Scientist: The target is the RNA-binding protein KhpA from Candidatus Levybacteria: MKDKLVTLVKSIVEQEDKVEVEESSEGGVVNLTIKVDPEEIGKVIGKGGKVIKSLRNVMKIAAMKQNIKVFVNLAENPQ

The starting antibody Fv, numbered sequentially along each chain, is: VH: EVQLQQSGAELVKPGASVKLSCTASGFNIKSEYIHWVKQRPEQGLEWIGRIYPKNGNTRYDPKFQGKATITADTSSNSAYLQVSSLTSEDTAVYYCARLSPQTLVLDYWGQGTSVTVSS VL: DIQMTQTTSSLSASLGDRVTISCRASQDADNLVNWYQQKPDGTVKLLIYYADVLQSGVPSRFSGSGSGTDYSLTISNLEQEDVATYFCQQFKKYPYTFGGGTKLEIK

A model of the two together, with the target as the first chain:
């Protein structure tokens, strides 16, 4: 799951080397947290949140194939 | 239900310090950012700063650097704002708010704590 | 720092009116703009995020629009409960900054 999200986010941003995804599992749920260059968080969100919504939809479908539940979160940038 | 319960009103003297609390229910603050916002009487909202309780990482508006200190205690599910060297400029309502990890937006706010600095 | 400006500090309107509150950012805010309602009792509530996305539980008569530096909040079919002060906020860059607020009254 993590590697799929990394690949998708790298296709969206210019600073690919700053893309990280953290994975944690709690209560049978996988949480994936996206980290990117602070100047590019707007690209991951997209107008009206459409990009992050699309990322969530793709990851939801991938998770269903493996019978797991996934949430995609965003990291606040500590600039 | 997600709620942020703030401590009660404070009447304090100039030069003192005050420590305000913000206790969460319905979620665990450990992995969520807690922000603090100031509102002076008949004025707009000013962002003070925020904390990530898991590692204690803080960020402040430069205007509040040295004036405000944000801390957290994950065992009590609470965040704190200390305001030091109080003056009349510090008379305000102080809000805490949580940052949604899904949206990066302040979606739930505490009820506010009134601080009055009087000589 | 990104400054948020609401040039209209107060607005008076009648029940059923459509009102628009403007907010201008000093530089491109990339649609990372929220709108908040502060009731007279001090209660603060998120209305709109990402410039135009309606928060869950907020009546559909509220809407947001804008891009770049120019943003607006529209309240259609004004109701008495809409008496409040409305703030825009950018979250593109630290420090987060708010507009000065627009106080809405019913005449």
């Amino acid at each position: 799951m993590k590697d799929k999200l990394v690949t998708l986010v790298k296709s969206i941003v210019e600073q690919e080397d700053k893309v990280e995804v953290e994975e944690s599992s709690e209560g049978g749920v996988v949480n994936l947290t996206i980290k990117v260059d602070p100047e590019e968080i707007g690209k991951v969100i997209g107008k009206g949140g459409k990009v992050i919504k699309s990322l969530r939809n793709v990851m939801k479908i991938a998770a269903m194939k493996q019978n797991i539940k996934v949430f995609v979160n965003l990291a606040e940038n500590p600039q | 239900e997600v709620q942020l319960q703030q401590s009660g009103a404070e009447l304090v003297k100039p030069g003192a310090s005050v420590k305000l609390s913000c206790t969460a229910s319905g979620f665990n603050i450990k992995s969520e950012y807690i922000h603090w916002v100031k509102q002076r009487p008949e004025q707009g909202l000013e962002w003070i700063g925020r904390i990530y309780p898991k590692n204690g990482n803080t960020r402040y508006d430069p205007k509040f650097q040295g004036k405000a200190t944000i801390t957290a205690d994950t065992s009590s599910n609470s965040a704190y704002l200390q305001v030091s060297s109080l003056t009349s400029e510090d008379t305000a309502v102080y809000y805490c708010a949580r940052l949604s990890p899904q949206t990066l937006v302040l979606d739930y706010w505490g009820q506010g704590t009134s601080v009055t600095v009087s000589s | 720092d990104i400054q948020m400006t609401q040039t209209t500090s107060s607005l008076s309107a009648s029940l059923g009116d459509r009102v628009t509150i403007s907010c201008r950012a000093s530089q491109d805010a990339d649609n990372l703009v929220n709108w908040y309602q502060q009731k007279p009792d001090g209660t603060v509530k998120l209305l709109i995020y990402y410039a135009d996305v309606l928060q869950s539980g907020v009546p559909s008569r509220f809407s947001g629009s804008g891009s770049g530096t120019d943003y607006s909040l529209t309240i259609s079919n004004l109701e008495q409960e809409d008496v409040a002060t409305y703030f825009c906020q950018q979250f593109k860059k630290y420090p987060y900054t708010f507009g000065g607020g627009t106080k809405l009254e019913i005449k």

All structures and binding changes here are computed predictions, not laboratory measurements.

Does heavy-chain H35R + Q102N + light-chain Y94N improve binding, or is it a liability?

Colleague: Heavy-chain His35 and light-chain Tyr94 hydrogen-bond to target Glu76, and the heavy-chain Gln102 backbone to target Arg56. The combination is a severe predicted liability and is dropped. No reliable pose emerges, so disruption around Glu76 is only a guess.

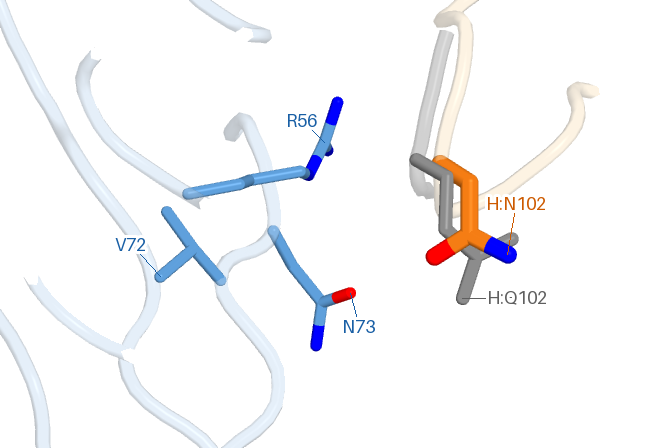
Heavy-chain Q102N is overlaid on the earlier pose near target Arg56, Val72 and Asn73, with the old side chain gray, the new orange and the target blue. Here and below, any dashes link polar atoms that lie close in one sampled model; the text goes by what most predictions agree on, which may be fewer bonds.

Scientist: Is heavy-chain E32Y + N55K + light-chain K93R a gain, a loss or neutral?

Colleague: Of the old residues, only light-chain Lys93 reaches the target, grazing Glu39. It's a predicted gain, and all three mutations carry forward. Light-chain Arg93 forms a salt bridge with target Glu39, and heavy-chain Lys55 with target Glu22, though near target Lys35. Heavy-chain Tyr32 makes no lasting contact. The charge pairing probably helps, but no mutation is isolated.

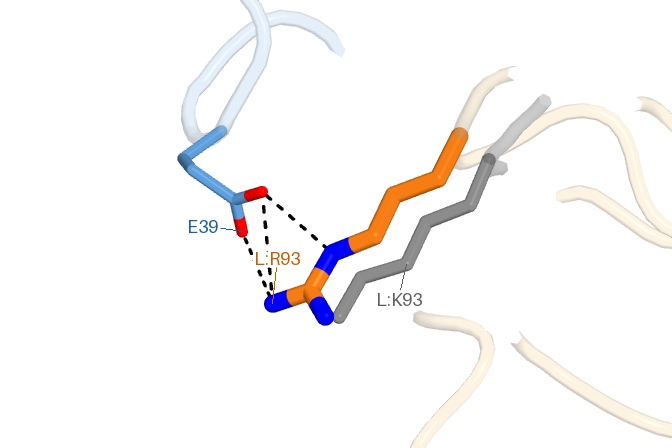
Light-chain K93R is shown with target Glu39.

Scientist: Is heavy-chain Y33S + N57D an upgrade over the best design so far?

Colleague: Tyr33 rests against target Glu76 and hydrogen-bonds to its backbone, while Asn57 has no regular partner. Yes, it's a predicted upgrade, and both are kept. Ser33 bonds to Glu76, as does heavy-chain Tyr52 now, and Asp57 stays unengaged. Perhaps the smaller serine lets its neighbors settle around the glutamate.

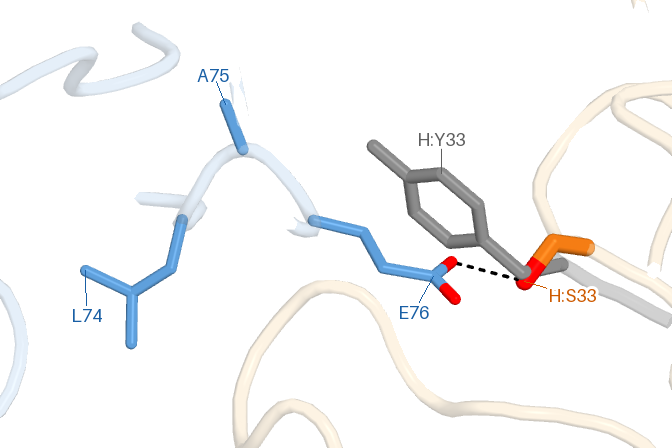
Heavy-chain Y33S is shown with target Leu74, Ala75 and Glu76.

Scientist: What is the net effect of light-chain N31E + Y96S?

Colleague: Asn31 brushes target Lys47, and Tyr96 hydrogen-bonds to target Glu76. No net effect is predicted, so neither is kept. Both new residues lack stable contacts, and heavy-chain Tyr52 lets go of Glu76, suggesting these particular bonds are dispensable.

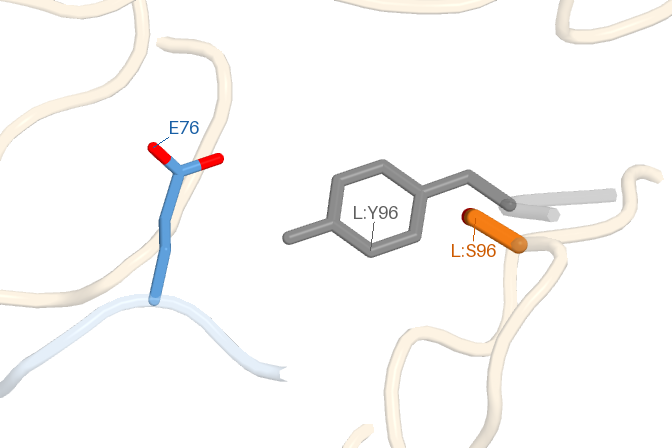
Light-chain Y96S is shown with target Glu76.

Scientist: What's the binding outcome of heavy-chain L104K + light-chain K92R?

Colleague: Leu104, in CDR-H3, nestles against target Ile41, Leu74 and Glu76, while Lys92 skims target Glu39. A reduction is predicted, and the pair is dropped. Lys104 hydrogen-bonds to target Ala75 and Asn77 but leaves Ile41, and Arg92 forms a salt bridge with Glu39. The added polar contacts may not repay the lost hydrophobic packing.

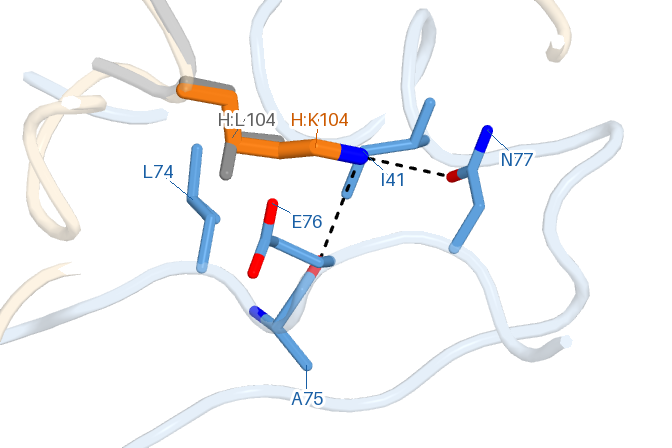
Heavy-chain L104K is shown with target Ile41, Leu74, Ala75 and Asn77.

Scientist: Does light-chain K92G help binding or hurt it?

Colleague: Lys92 has only that glancing contact with target Glu39. The prediction is neutral, so lysine stays. The Gly92 backbone bonds to target Asn77, while heavy-chain Tyr52 loses target Glu76. The lysine side chain seems to contribute little in this design.

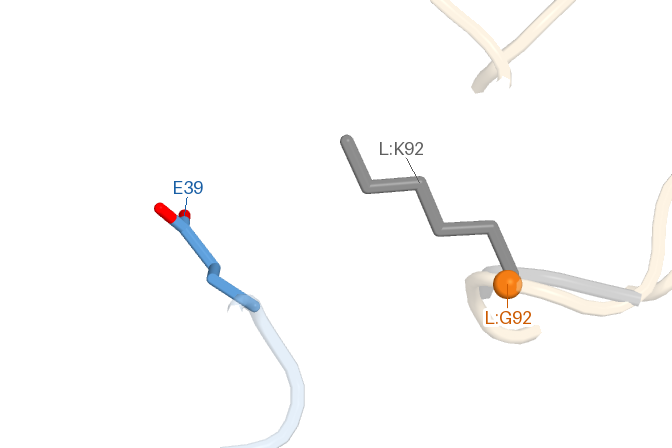
Light-chain K92G is shown with target Glu39.

Scientist: How would you label heavy-chain L99K + Q102R + light-chain R93K: gain, loss or neutral?

Colleague: Leu99 lies against target Glu76, the Gln102 backbone bonds to target Arg56, and Arg93 pairs with target Glu39. It's a large predicted loss and is discarded. Lys93 keeps the salt bridge, but Lys99 hardly reaches Glu76, and heavy-chain His35 loses its bond there. Arg102 retains the backbone bond while placing positive charge beside Arg56. Repulsion and a disturbed Glu76 site could both contribute.

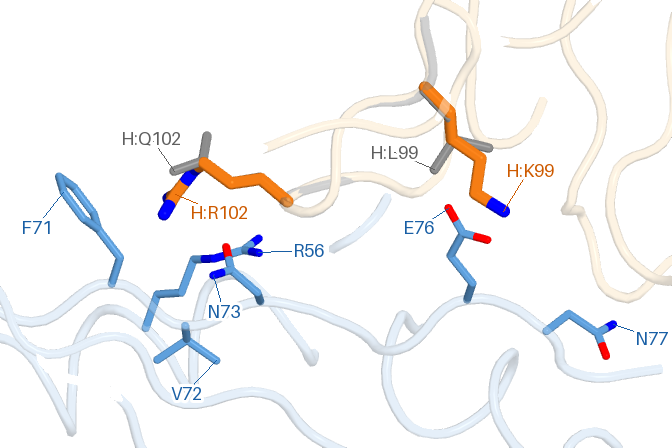
Heavy-chain Q102R + L99K is shown with target Arg56, Asn73 and Glu76.

Scientist: Is heavy-chain P101N + Q102P + light-chain V53S an upgrade?

Colleague: Pro101 sits against target Asn73 and bonds backbone to backbone with target Leu74. Gln102 holds target Arg56, and Val53 touches target Gly48. No, it's a steep predicted downgrade and is dropped. There is no trustworthy pose to explain it, though moving the proline could reshape CDR-H3.

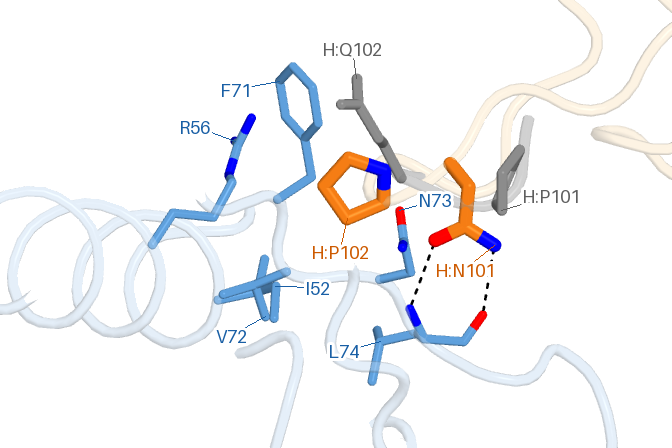
Heavy-chain Q102P + P101N is shown with target Arg56, Asn73 and Leu74.

Scientist: What net effect does light-chain F91L have?

Colleague: Phe91 only grazes target Ile45. A large net loss is predicted, so phenylalanine stays. Leu91 makes no stable contact, light-chain Leu32 loses target Gly42, and light-chain Tyr50 loses target Gly48. The ring may brace neighboring loops, which would make it important despite so little direct contact.

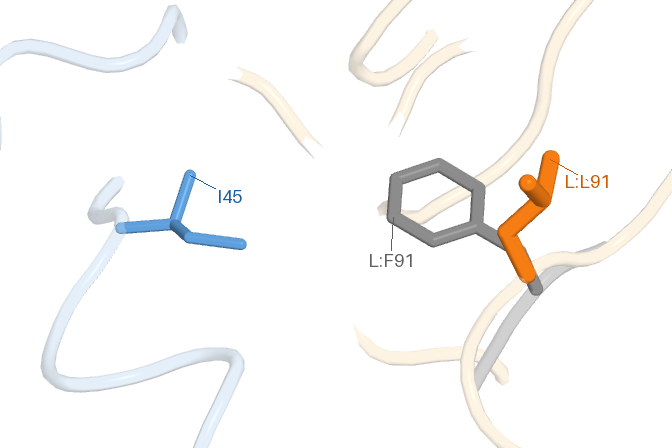
Light-chain F91L is shown with target Ile45.

Scientist: What's the outcome of heavy-chain L104Q?

Colleague: This is the leucine against target Ile41, Leu74 and Glu76. Predicted binding falls, and leucine stays. Gln104 still touches the latter two and adds a bond to the Leu74 backbone, but loses Ile41, as lysine did. That suggests this spot favors a nonpolar side chain that reaches Ile41.

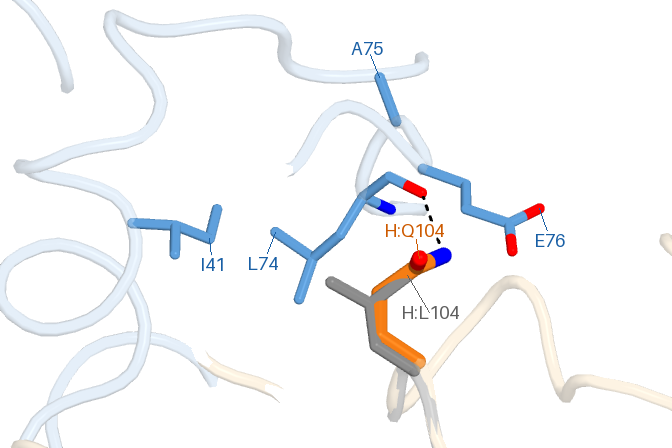
Heavy-chain L104Q is shown with target Ile41, Leu74 and Glu76.

Scientist: Is heavy-chain R59Y + light-chain F91Y an improvement or a liability?

Colleague: Arg59 has no steady partner in the best design so far, and Phe91 brushes target Ile45. It's a predicted liability and isn't kept. Tyr59 just reaches target Gln79, Tyr91 makes no lasting contact, and light-chain Leu32 again loses target Gly42. That fits a supporting role for Phe91, though either mutation could be responsible.

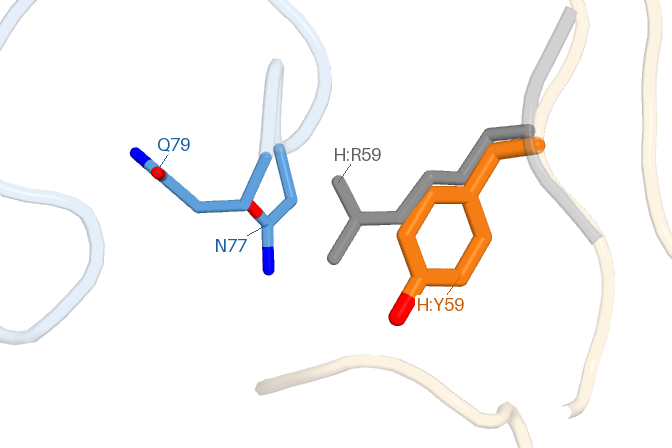
Heavy-chain R59Y is shown with target Asn77 and Gln79.

Scientist: Gain, loss or neutral for heavy-chain L99I + L104V + light-chain Y96I?

Colleague: All three old residues contact target Glu76, and Leu104 also meets target Ile41 and Leu74. A large loss is predicted, so none carries forward. Ile99 and Val104 still touch Glu76, but valine misses Ile41, and Ile96 cannot make the tyrosine's hydrogen bond. Even conservative swaps may spoil the fit, although their effects can't be separated here.

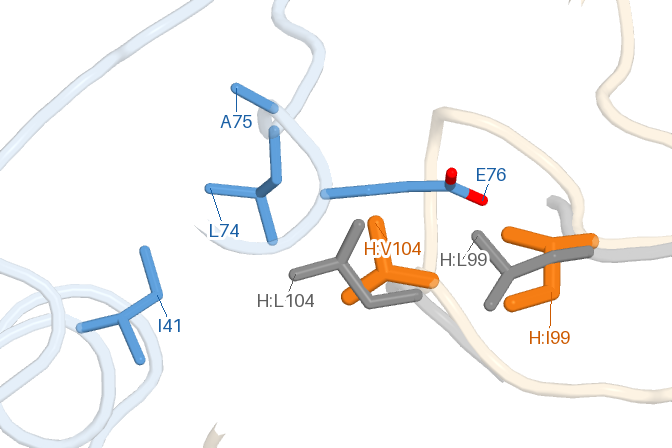
Heavy-chain L104V + L99I is shown with target Ile41, Leu74 and Glu76.

Scientist: Is heavy-chain Y52F an upgrade?

Colleague: Tyr52, in CDR-H2, both leans on and hydrogen-bonds to target Glu76. Yes, it's a predicted upgrade and becomes the best design so far. Phe52 keeps only the packing, while light-chain Tyr96 loses its Glu76 bond and light-chain Tyr50 loses target Gly48. The contacts don't explain the gain. Possibly the hydroxyl cost more to bury than its bonds returned.

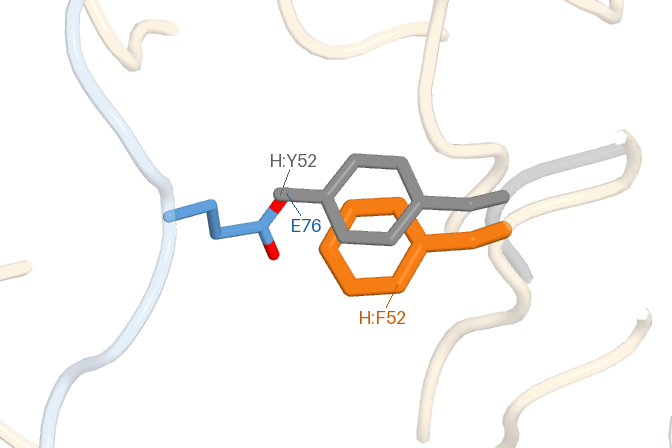
Heavy-chain Y52F is shown with target Glu76.

Scientist: What is the net effect of light-chain D52N?

Colleague: Asp52 lightly touches target Gly48. No net effect is predicted, and aspartate stays. Asn52 makes the same faint contact, so the charge seems unimportant here.

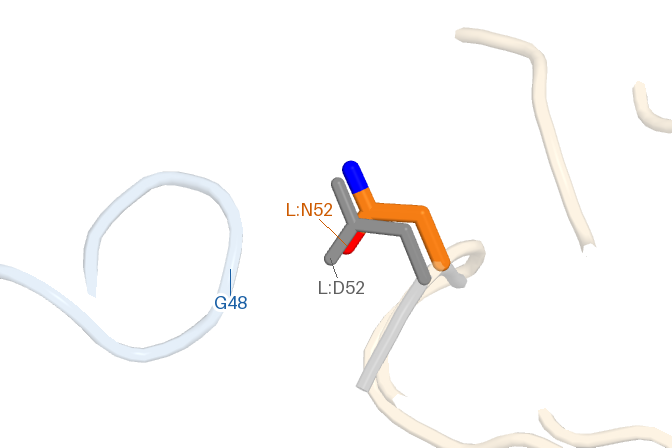
Light-chain D52N is shown with target Gly48.

Scientist: What's the binding outcome of heavy-chain P101A?

Colleague: Pro101 meets the target strand at Asn73 and Leu74. A reduction is predicted, so proline stays. Ala101 preserves both contacts, although heavy-chain Phe52 comes away from target Glu76. Proline's ring may help by holding the loop in shape.

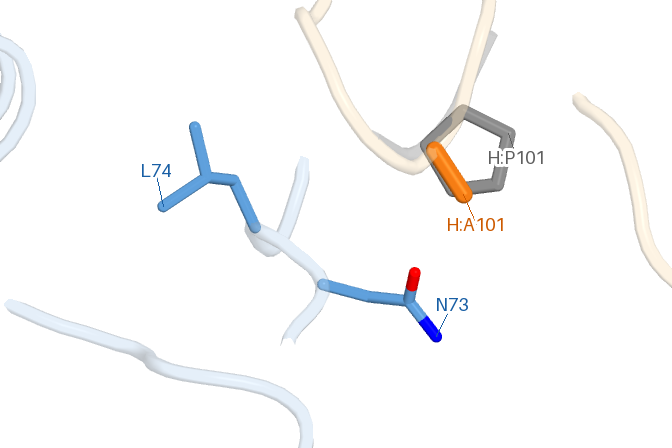
Heavy-chain P101A is shown with target Asn73 and Leu74.

Scientist: Which design is best overall?

Colleague: The one with heavy-chain E32Y + Y33S + Y52F + N55K + N57D + light-chain K93R, predicted to bind far better than the start: VH: EVQLQQSGAELVKPGASVKLSCTASGFNIKSYSIHWVKQRPEQGLEWIGRIFPKKGDTRYDPKFQGKATITADTSSNSAYLQVSSLTSEDTAVYYCARLSPQTLVLDYWGQGTSVTVSS VL: DIQMTQTTSSLSASLGDRVTISCRASQDADNLVNWYQQKPDGTVKLLIYYADVLQSGVPSRFSGSGSGTDYSLTISNLEQEDVATYFCQQFKRYPYTFGGGTKLEIK

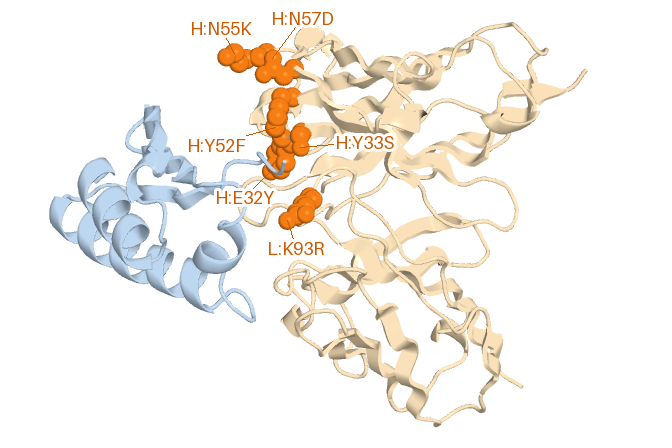
The final complex shows the target in pale blue and the binder in pale orange, with mutated side chains as orange spheres.

Scientist: What does this target want from a binder?

Colleague: The predictions favor surrounding target Glu76 with polar partners (heavy-chain Ser33, His35 and Arg50, and light-chain Tyr94) and nonpolar walls (heavy-chain Phe52 and Leu99). In heavy-chain CDR-H3, they favor a rigid Pro101 beside target Leu74, a backbone bond from Gln102 to target Arg56, and a hydrophobic Leu104 reaching target Ile41. On the light chain, the favored design sets positive Lys92 and Arg93 against target Glu39, lays Leu32, Tyr50 and Val53 over the target's glycine-rich stretch, and retains Phe91.

They disfavor polar replacements for heavy-chain Leu104 and substitutions at heavy-chain Pro101 or light-chain Phe91. Positive charge at heavy-chain 35, 99 or 102 also looks risky, though that evidence comes only from combined mutations.